Scientist: A lone methionine sits amid the largely hydrophobic site on our target, a JmjC domain-containing protein from Sclerotinia nivalis. The binder is a nanobody, numbered sequentially along its chain.

The target sequence: MHYWMEREIYTFTRILLTHALPGSISGWHMNNMGYVTVVLIQGNPGDFKLWPTAETGHLDKERQKEIWLDFGRSGAGWCPPLDVKIMVYELQSGDIMLMMPGAIHTPMTPTPCLLFGMTRP

The starting nanobody: QVQLAESGGGLVQPGGSLRLSCSASGGIFEIIYMGWYRQAPGKQRELVASIILIDSDRTNYADSVKGRFTISRDNVEKRVYLEMNNLKPEDTAVYYCNAFTIMGGYWGQGTQVTVSS

Structure prediction before any mutation:
């Protein structure tokens, strides 16, 4: 049991630490293409974040590619097309979320939270 | 784009009541979240009460206002209310309405609430 401690440490190549003001929104963006991101929310009991995410898995591959290219040209001003589904996740203090590579999202911060993000190739 | 207007602030004696209103206009996207925040002089802005407007309403309250304040929405008009009962001098602050859509976050200009003898 003691000899497993180091094996996974080397797979996390980036650590992201952010703090957002209460009542703020980050704008639509995409983190670390090709990486799964582990997101940990830390705050006081009752603190939370909202995490709107663009879902495209119901669309065919050509449409998904079209949306990704449109996002790439638009950036934070991107307006989700009507055929994109918006899922809004509520993350409580102490929650952990796995975010798939290329997820387009726009975190919202009702209460002050410290956000830890770790990526793995 | 989305404009928020607060109303209902004023001067009230301890133990009194006020009802704040936040109306939203403009914008083409649904409001996902509305929150009431307050800021007293020399203090940081803090969340007082919030409502998540997706599916069914989910409310949250700061511990200092639980049982005294109630957040609700008008199903017909784009309005959110804060009923404030049993007001105390420590509730004195500028109260701000905040709202999120999938396109941005928006703030009202604030309304003063003063609780004093």

Colleague: The structures and binding effects are all predictions, so they may be mistaken. Each step changes the nanobody and is compared with the template, the best design so far.

Scientist: What does F100M, in CDR3, do?

Colleague: The calculation is indifferent, so F100 stays. The ring lies against target G23, S24, M108, T109 and P110. Methionine keeps G23, M108 and P110, and a new contact between binder I102 and target W28 may offset the losses.

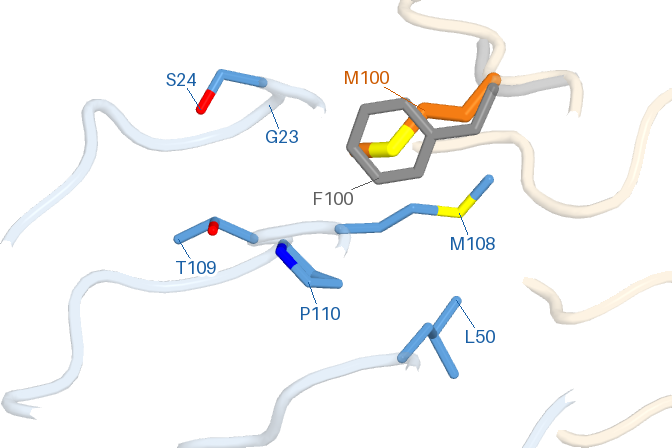
F100M beside target G23, M108 and P110, with the old side chain gray, the new one orange and target residues blue. Dashes in these pictures mark polar contacts in a single prediction; the text counts only contacts that most of the models share.

Scientist: And F100Y?

Colleague: It is disfavored. Tyrosine hydrogen-bonds to the backbone of target G23 and S24 and reaches I25, but leaves T109 and P110. Those bonds may not repay the cost of taking a hydroxyl out of water.

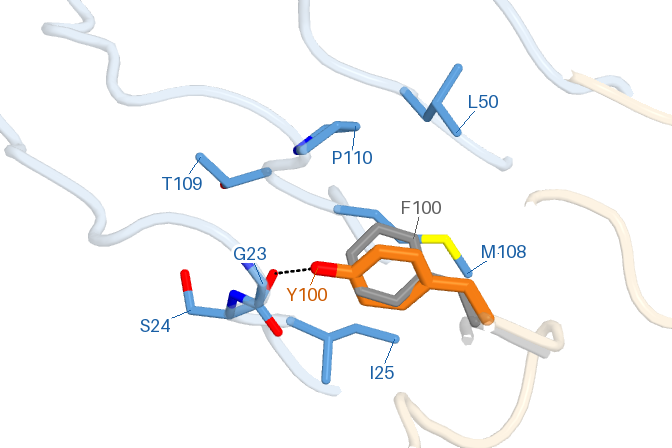
F100Y with target G23, S24, I25 and M108.

Scientist: How about G105L, further along CDR3?

Colleague: The calculation disfavors it. Glycine only grazes target I25, whereas leucine rests on S24 and I25, but binder F29 loses target C79. Perhaps the loop needs glycine's flexibility.

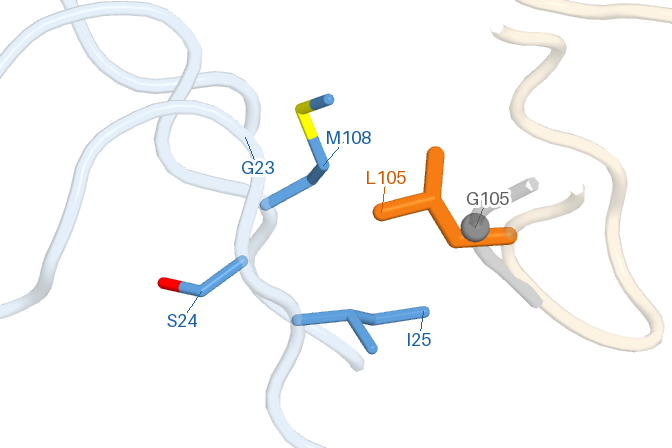
G105L near target S24 and I25.

Scientist: What happens with F29R+I32R in CDR1?

Colleague: That step is strongly disfavored. F29 touches target C79 and I32 covers target V88 and M108, but neither arginine can be placed reliably. Charge probably suits this nonpolar patch poorly, though the two effects can't be separated.

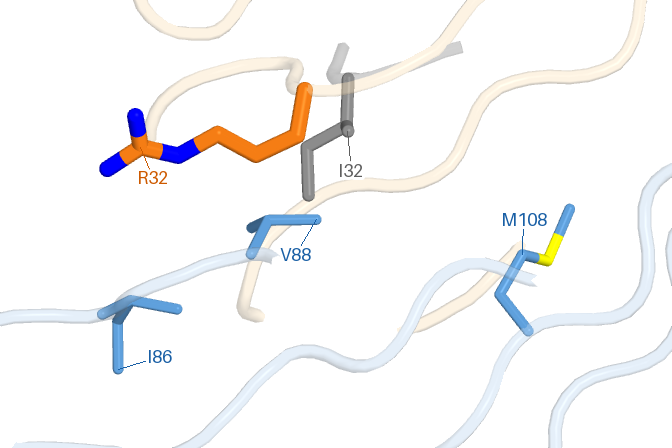
I32R with target I86, V88 and M108.

Scientist: And E30R+Y33F, in the same loop?

Colleague: The pair is favored and becomes the template. E30 has no stable partner, while R30 hydrogen-bonds to the backbone of target P80 and leans on L82. F33, lacking the hydroxyl, keeps target L50 and P110 but leaves F48. Either the new bond or the less polar ring could be responsible.

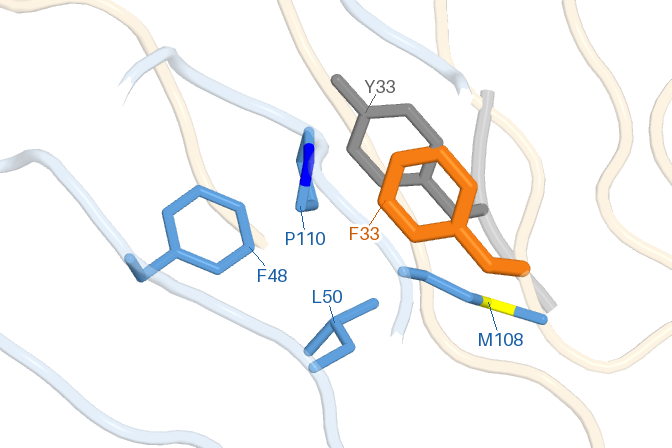
Y33F among target F48, L50 and P110.

Scientist: What about I32L+F33L+F100I?

Colleague: The calculation strongly disfavors it. L32 trades target V88 and M108 for I86, L33 trades target P110 for M108, and I100 loses target G23 and S24. Removing both rings may leave the surface poorly filled, but no single change can be blamed.

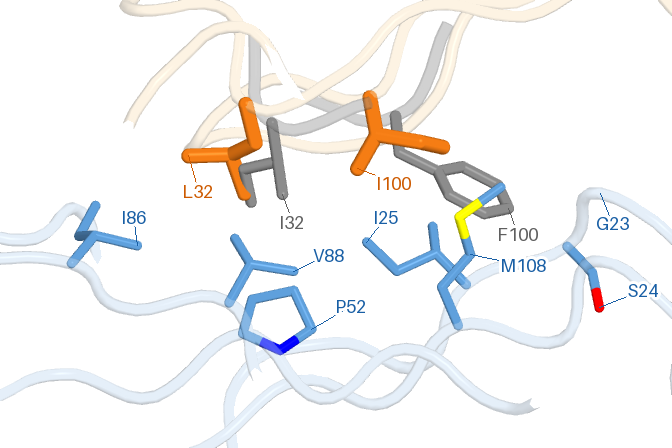
F100I and I32L with target G23, S24, I86, V88 and M108.

Scientist: How does F100E fare?

Colleague: It is heavily disfavored. The ring's contacts with target G23, S24, I25 and M108 give way to an uncertain placement. A carboxylate there would probably shed water with no positive partner to compensate.

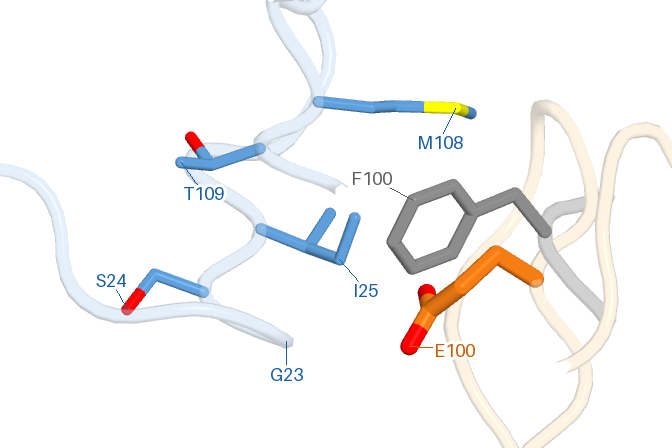
F100E beside target G23, S24, I25 and M108.

Scientist: And D55K, in CDR2?

Colleague: It is neither favored nor disfavored, and D55 stays. Aspartate just brushes target V88 and lysine finds no lasting partner, so this position seems too peripheral for its charge to matter.

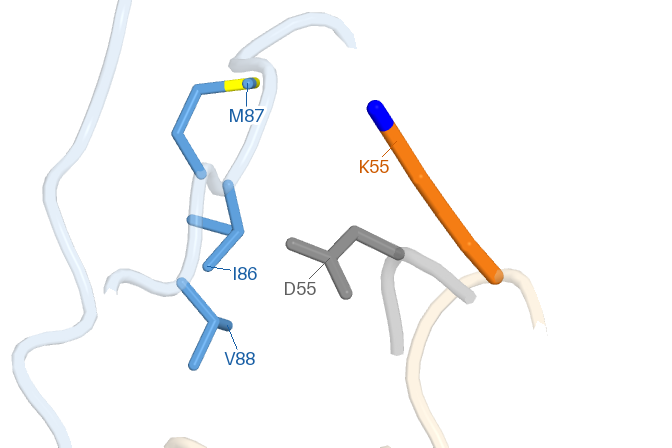
D55K near target I86, M87 and V88.

Scientist: What comes of F33V+F100E?

Colleague: The calculation disfavors it by a wide margin. The rings that cover target L50, P110, M108 and the G23 loop are gone, and neither replacement has a dependable position. F100E is already costly alone, so valine's share is unclear.

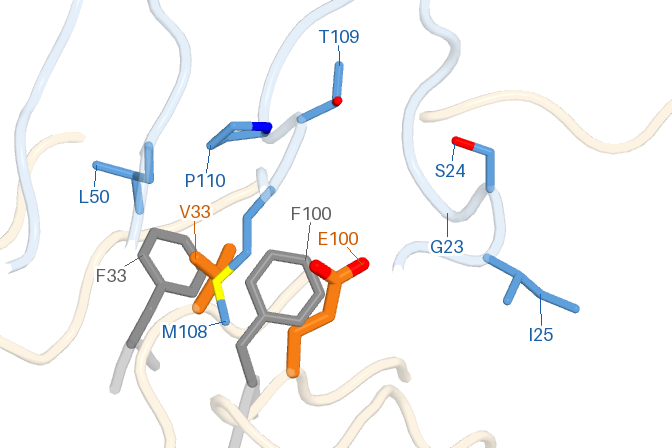
F100E and F33V with target G23, L50, M108 and P110.

Scientist: What about R30Y+I52W?

Colleague: It is strongly disfavored. Y30 loses the bond to target P80 and only skims L82. In CDR2, tryptophan lies on target V88 and E90 instead of isoleucine's partner L50, possibly because it is too bulky for that spot.

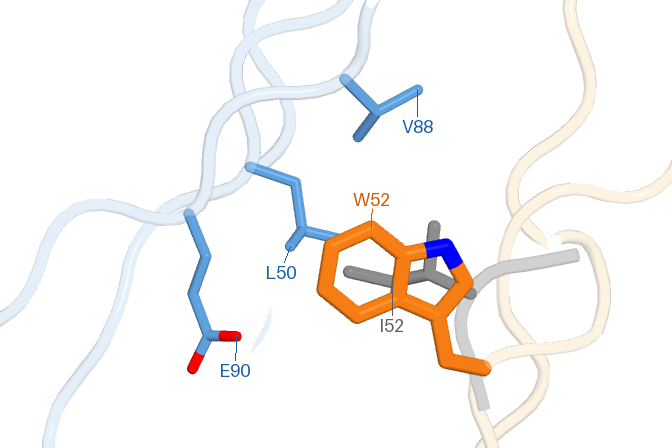
I52W with target L50, V88 and E90.

Scientist: And R30P+L53I?

Colleague: This step is disfavored. Proline gives up target P80 and L82, while CDR2 position 53 makes no lasting contact before or after. That points toward the lost arginine, without isolating it.

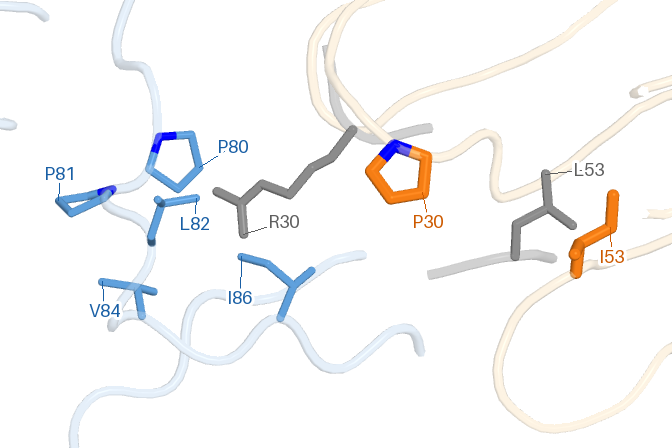
R30P+L53I with target P80, L82 and I86.

Scientist: What does F100L do?

Colleague: The calculation favors it, so it joins the template. Leucine keeps target G23, S24 and M108 while releasing I25. Binder N98 regains a hydrogen bond to the backbone of target G23, and binder I52 reaches target F48. A smaller nonpolar side chain may let its neighbors settle closer.

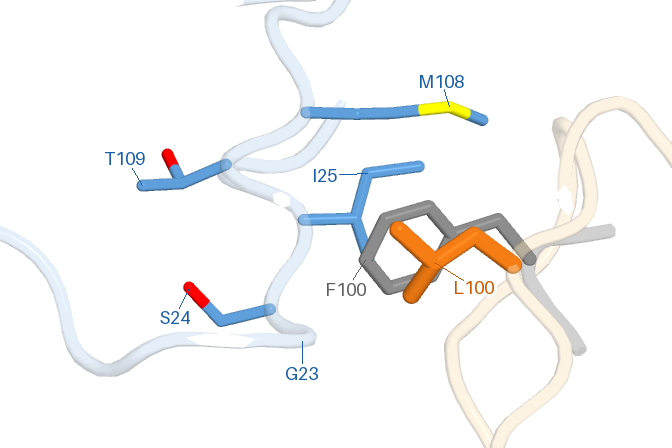
F100L beside target G23, S24, I25 and M108.

Scientist: How about I102N, in CDR3?

Colleague: It is disfavored. The backbone hydrogen bond to target W28 survives, but the side chain shifts from W28 to C79, and binder I32 loses target V88 and M108. An amide is probably a poorer neighbor for the tryptophan ring than a hydrocarbon is.

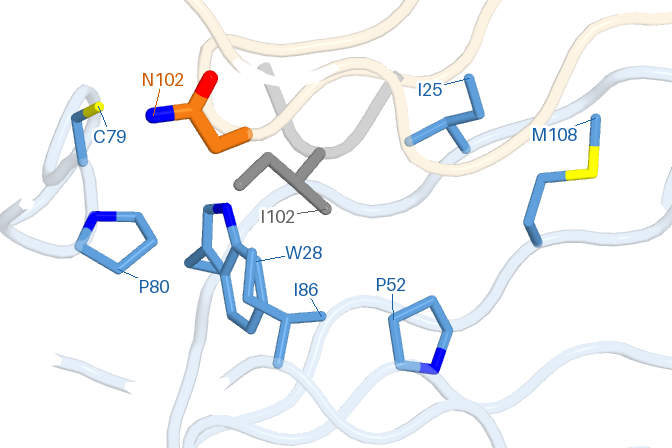
I102N with target W28, C79 and P80.

Scientist: And I32V+F33T+N98T?

Colleague: The calculation heavily disfavors the trio. V32 holds target V88 and M108, but T33 loses target F48 and P110, and T98 loses the bond to target G23. The salt bridge from binder R58 to target E90 also goes. The shorter side chains may lack the reach.

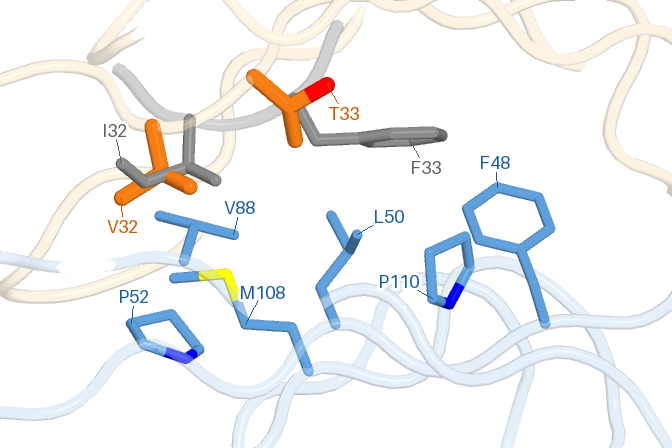
I32V and F33T among target F48, L50, V88 and P110.

Scientist: What happens with T101V+M103F in CDR3?

Colleague: That pair is disfavored. Position 101 still only grazes target I25 and M108, while F103 loses methionine's hold on target W78 and C79. A flexible chain may follow that loop better than a rigid ring.

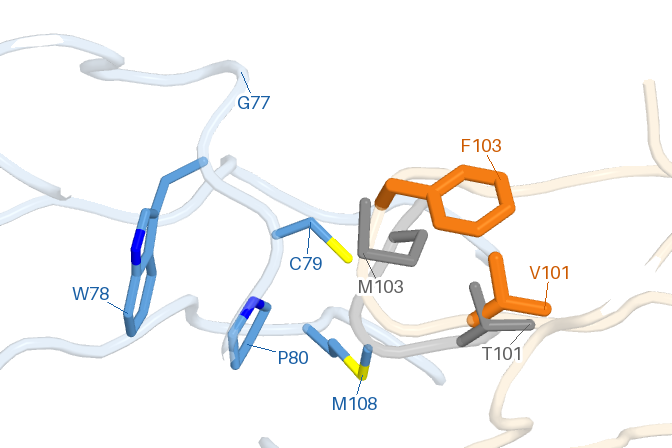
M103F and T101V with target W78, C79 and M108.

Scientist: And I32L+I52L+T101D?

Colleague: It is favored, and all three changes enter the template. L32 adds target P52 to V88 and M108, L52 keeps target F48 and L50, and D101 remains at the fringe. Binder F29 regains target C79, although R30 loses its bond to target P80. Better nonpolar fit is plausible, but the credit belongs to the set.

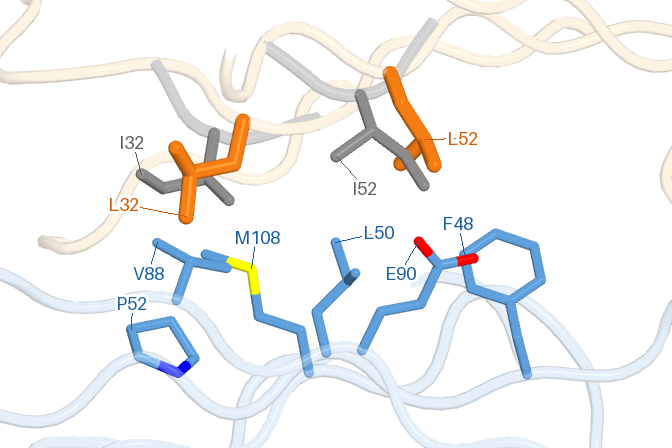
I32L and I52L among target F48, L50, P52, V88 and M108.

Scientist: How does L100I fare?

Colleague: The calculation strongly disfavors it. Isoleucine keeps target G23, S24 and M108 and adds I25, so its own contacts don't explain the result. Elsewhere, binder L32, F33 and R58 lose target V88, F48 and E90, respectively. Branching next to the backbone may shift how the nanobody sits.

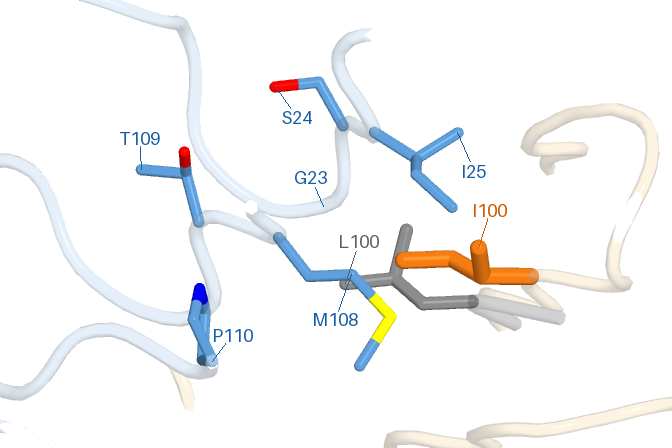
L100I beside target G23, S24, I25 and M108.

Scientist: What about R30P+L52I+I54V?

Colleague: It is disfavored. P30 loses a glancing touch on target I86, I52 keeps target L50 but drops F48, and V54 stays on target V88. Binder L32 also leaves target P52 and V88, suggesting that the packing loosens in several places.

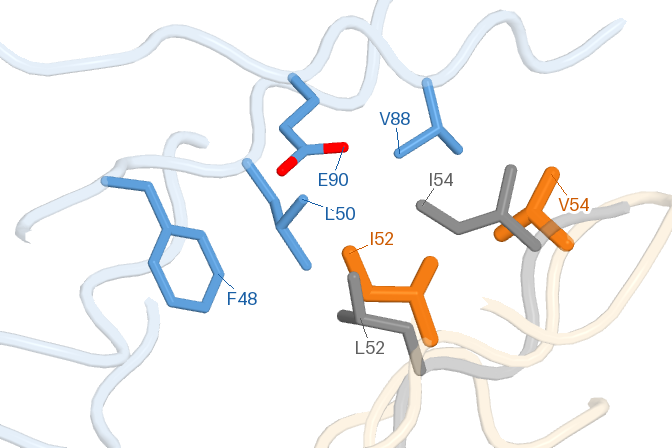
L52I and I54V with target F48, L50 and V88.

Scientist: And L32I+F33Y+L100F?

Colleague: That return to three starting residues is strongly disfavored. I32 loses target P52, Y33 adds target L50, and F100 trades target S24 for T109 and P110. Binder N98 loses its bond to target G23, so the larger ring may hold that loop away, though the changes act together.

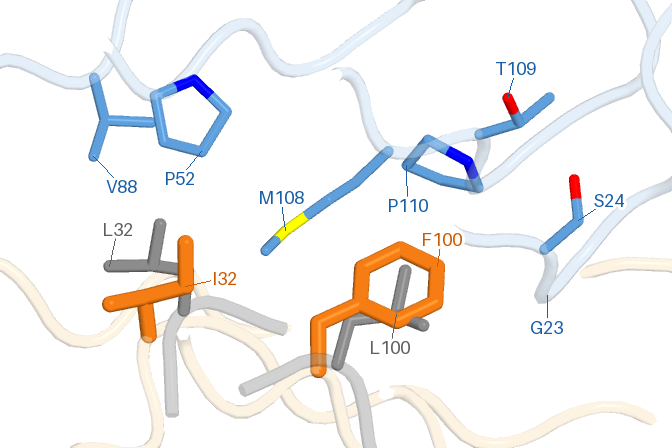
L100F and L32I with target G23, P52, M108 and P110.

Scientist: Which design is best overall?

Colleague: The one carrying E30R+I32L+Y33F+I52L+F100L+T101D. The calculation strongly favors it over the start and models its interface with confidence.

Its sequence: QVQLAESGGGLVQPGGSLRLSCSASGGIFRILFMGWYRQAPGKQRELVASILLIDSDRTNYADSVKGRFTISRDNVEKRVYLEMNNLKPEDTAVYYCNALDIMGGYWGQGTQVTVSS

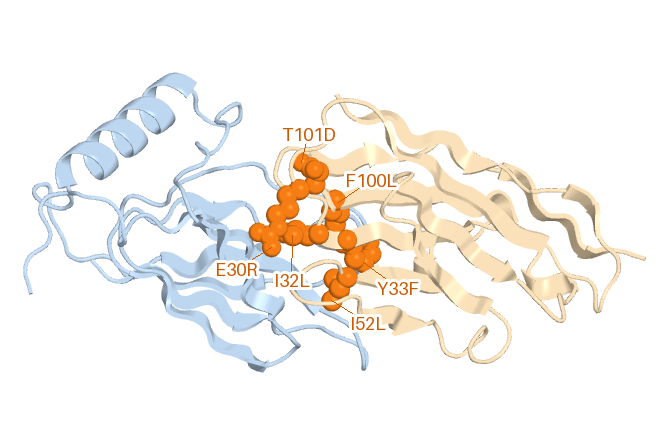
The final complex, with the target pale blue, the binder pale orange and side chains that differ from the start as orange spheres.

Scientist: So what does this target want from a binder?

Colleague: The predictions favor closely fitted nonpolar side chains. The clearest case is binder position 100, facing target G23, S24 and M108, where leucine is preferred to phenylalanine and methionine roughly matches phenylalanine. Binder L32, F33 and L52 cover target F48, L50, P52, V88 and P110, though their support comes from combined changes. Binder I102 and M103 supply nonpolar partners for target W28 and C79.

Around that packing, the favored design hydrogen-bonds binder Y37, N98 and I102 to target P110, G23 and W28, and pairs binder R58 with target E90. It also keeps R30 and G105, while position 55 tolerates either charge.

The predictions argue against glutamate, tyrosine or isoleucine at binder position 100, asparagine at 102 and leucine at 105. Less directly, they disfavor arginines at 29 and 32, small residues at 33, and aromatic bulk at 52 or 103. Extra contacts at one position need not improve predicted binding when its neighbors lose theirs.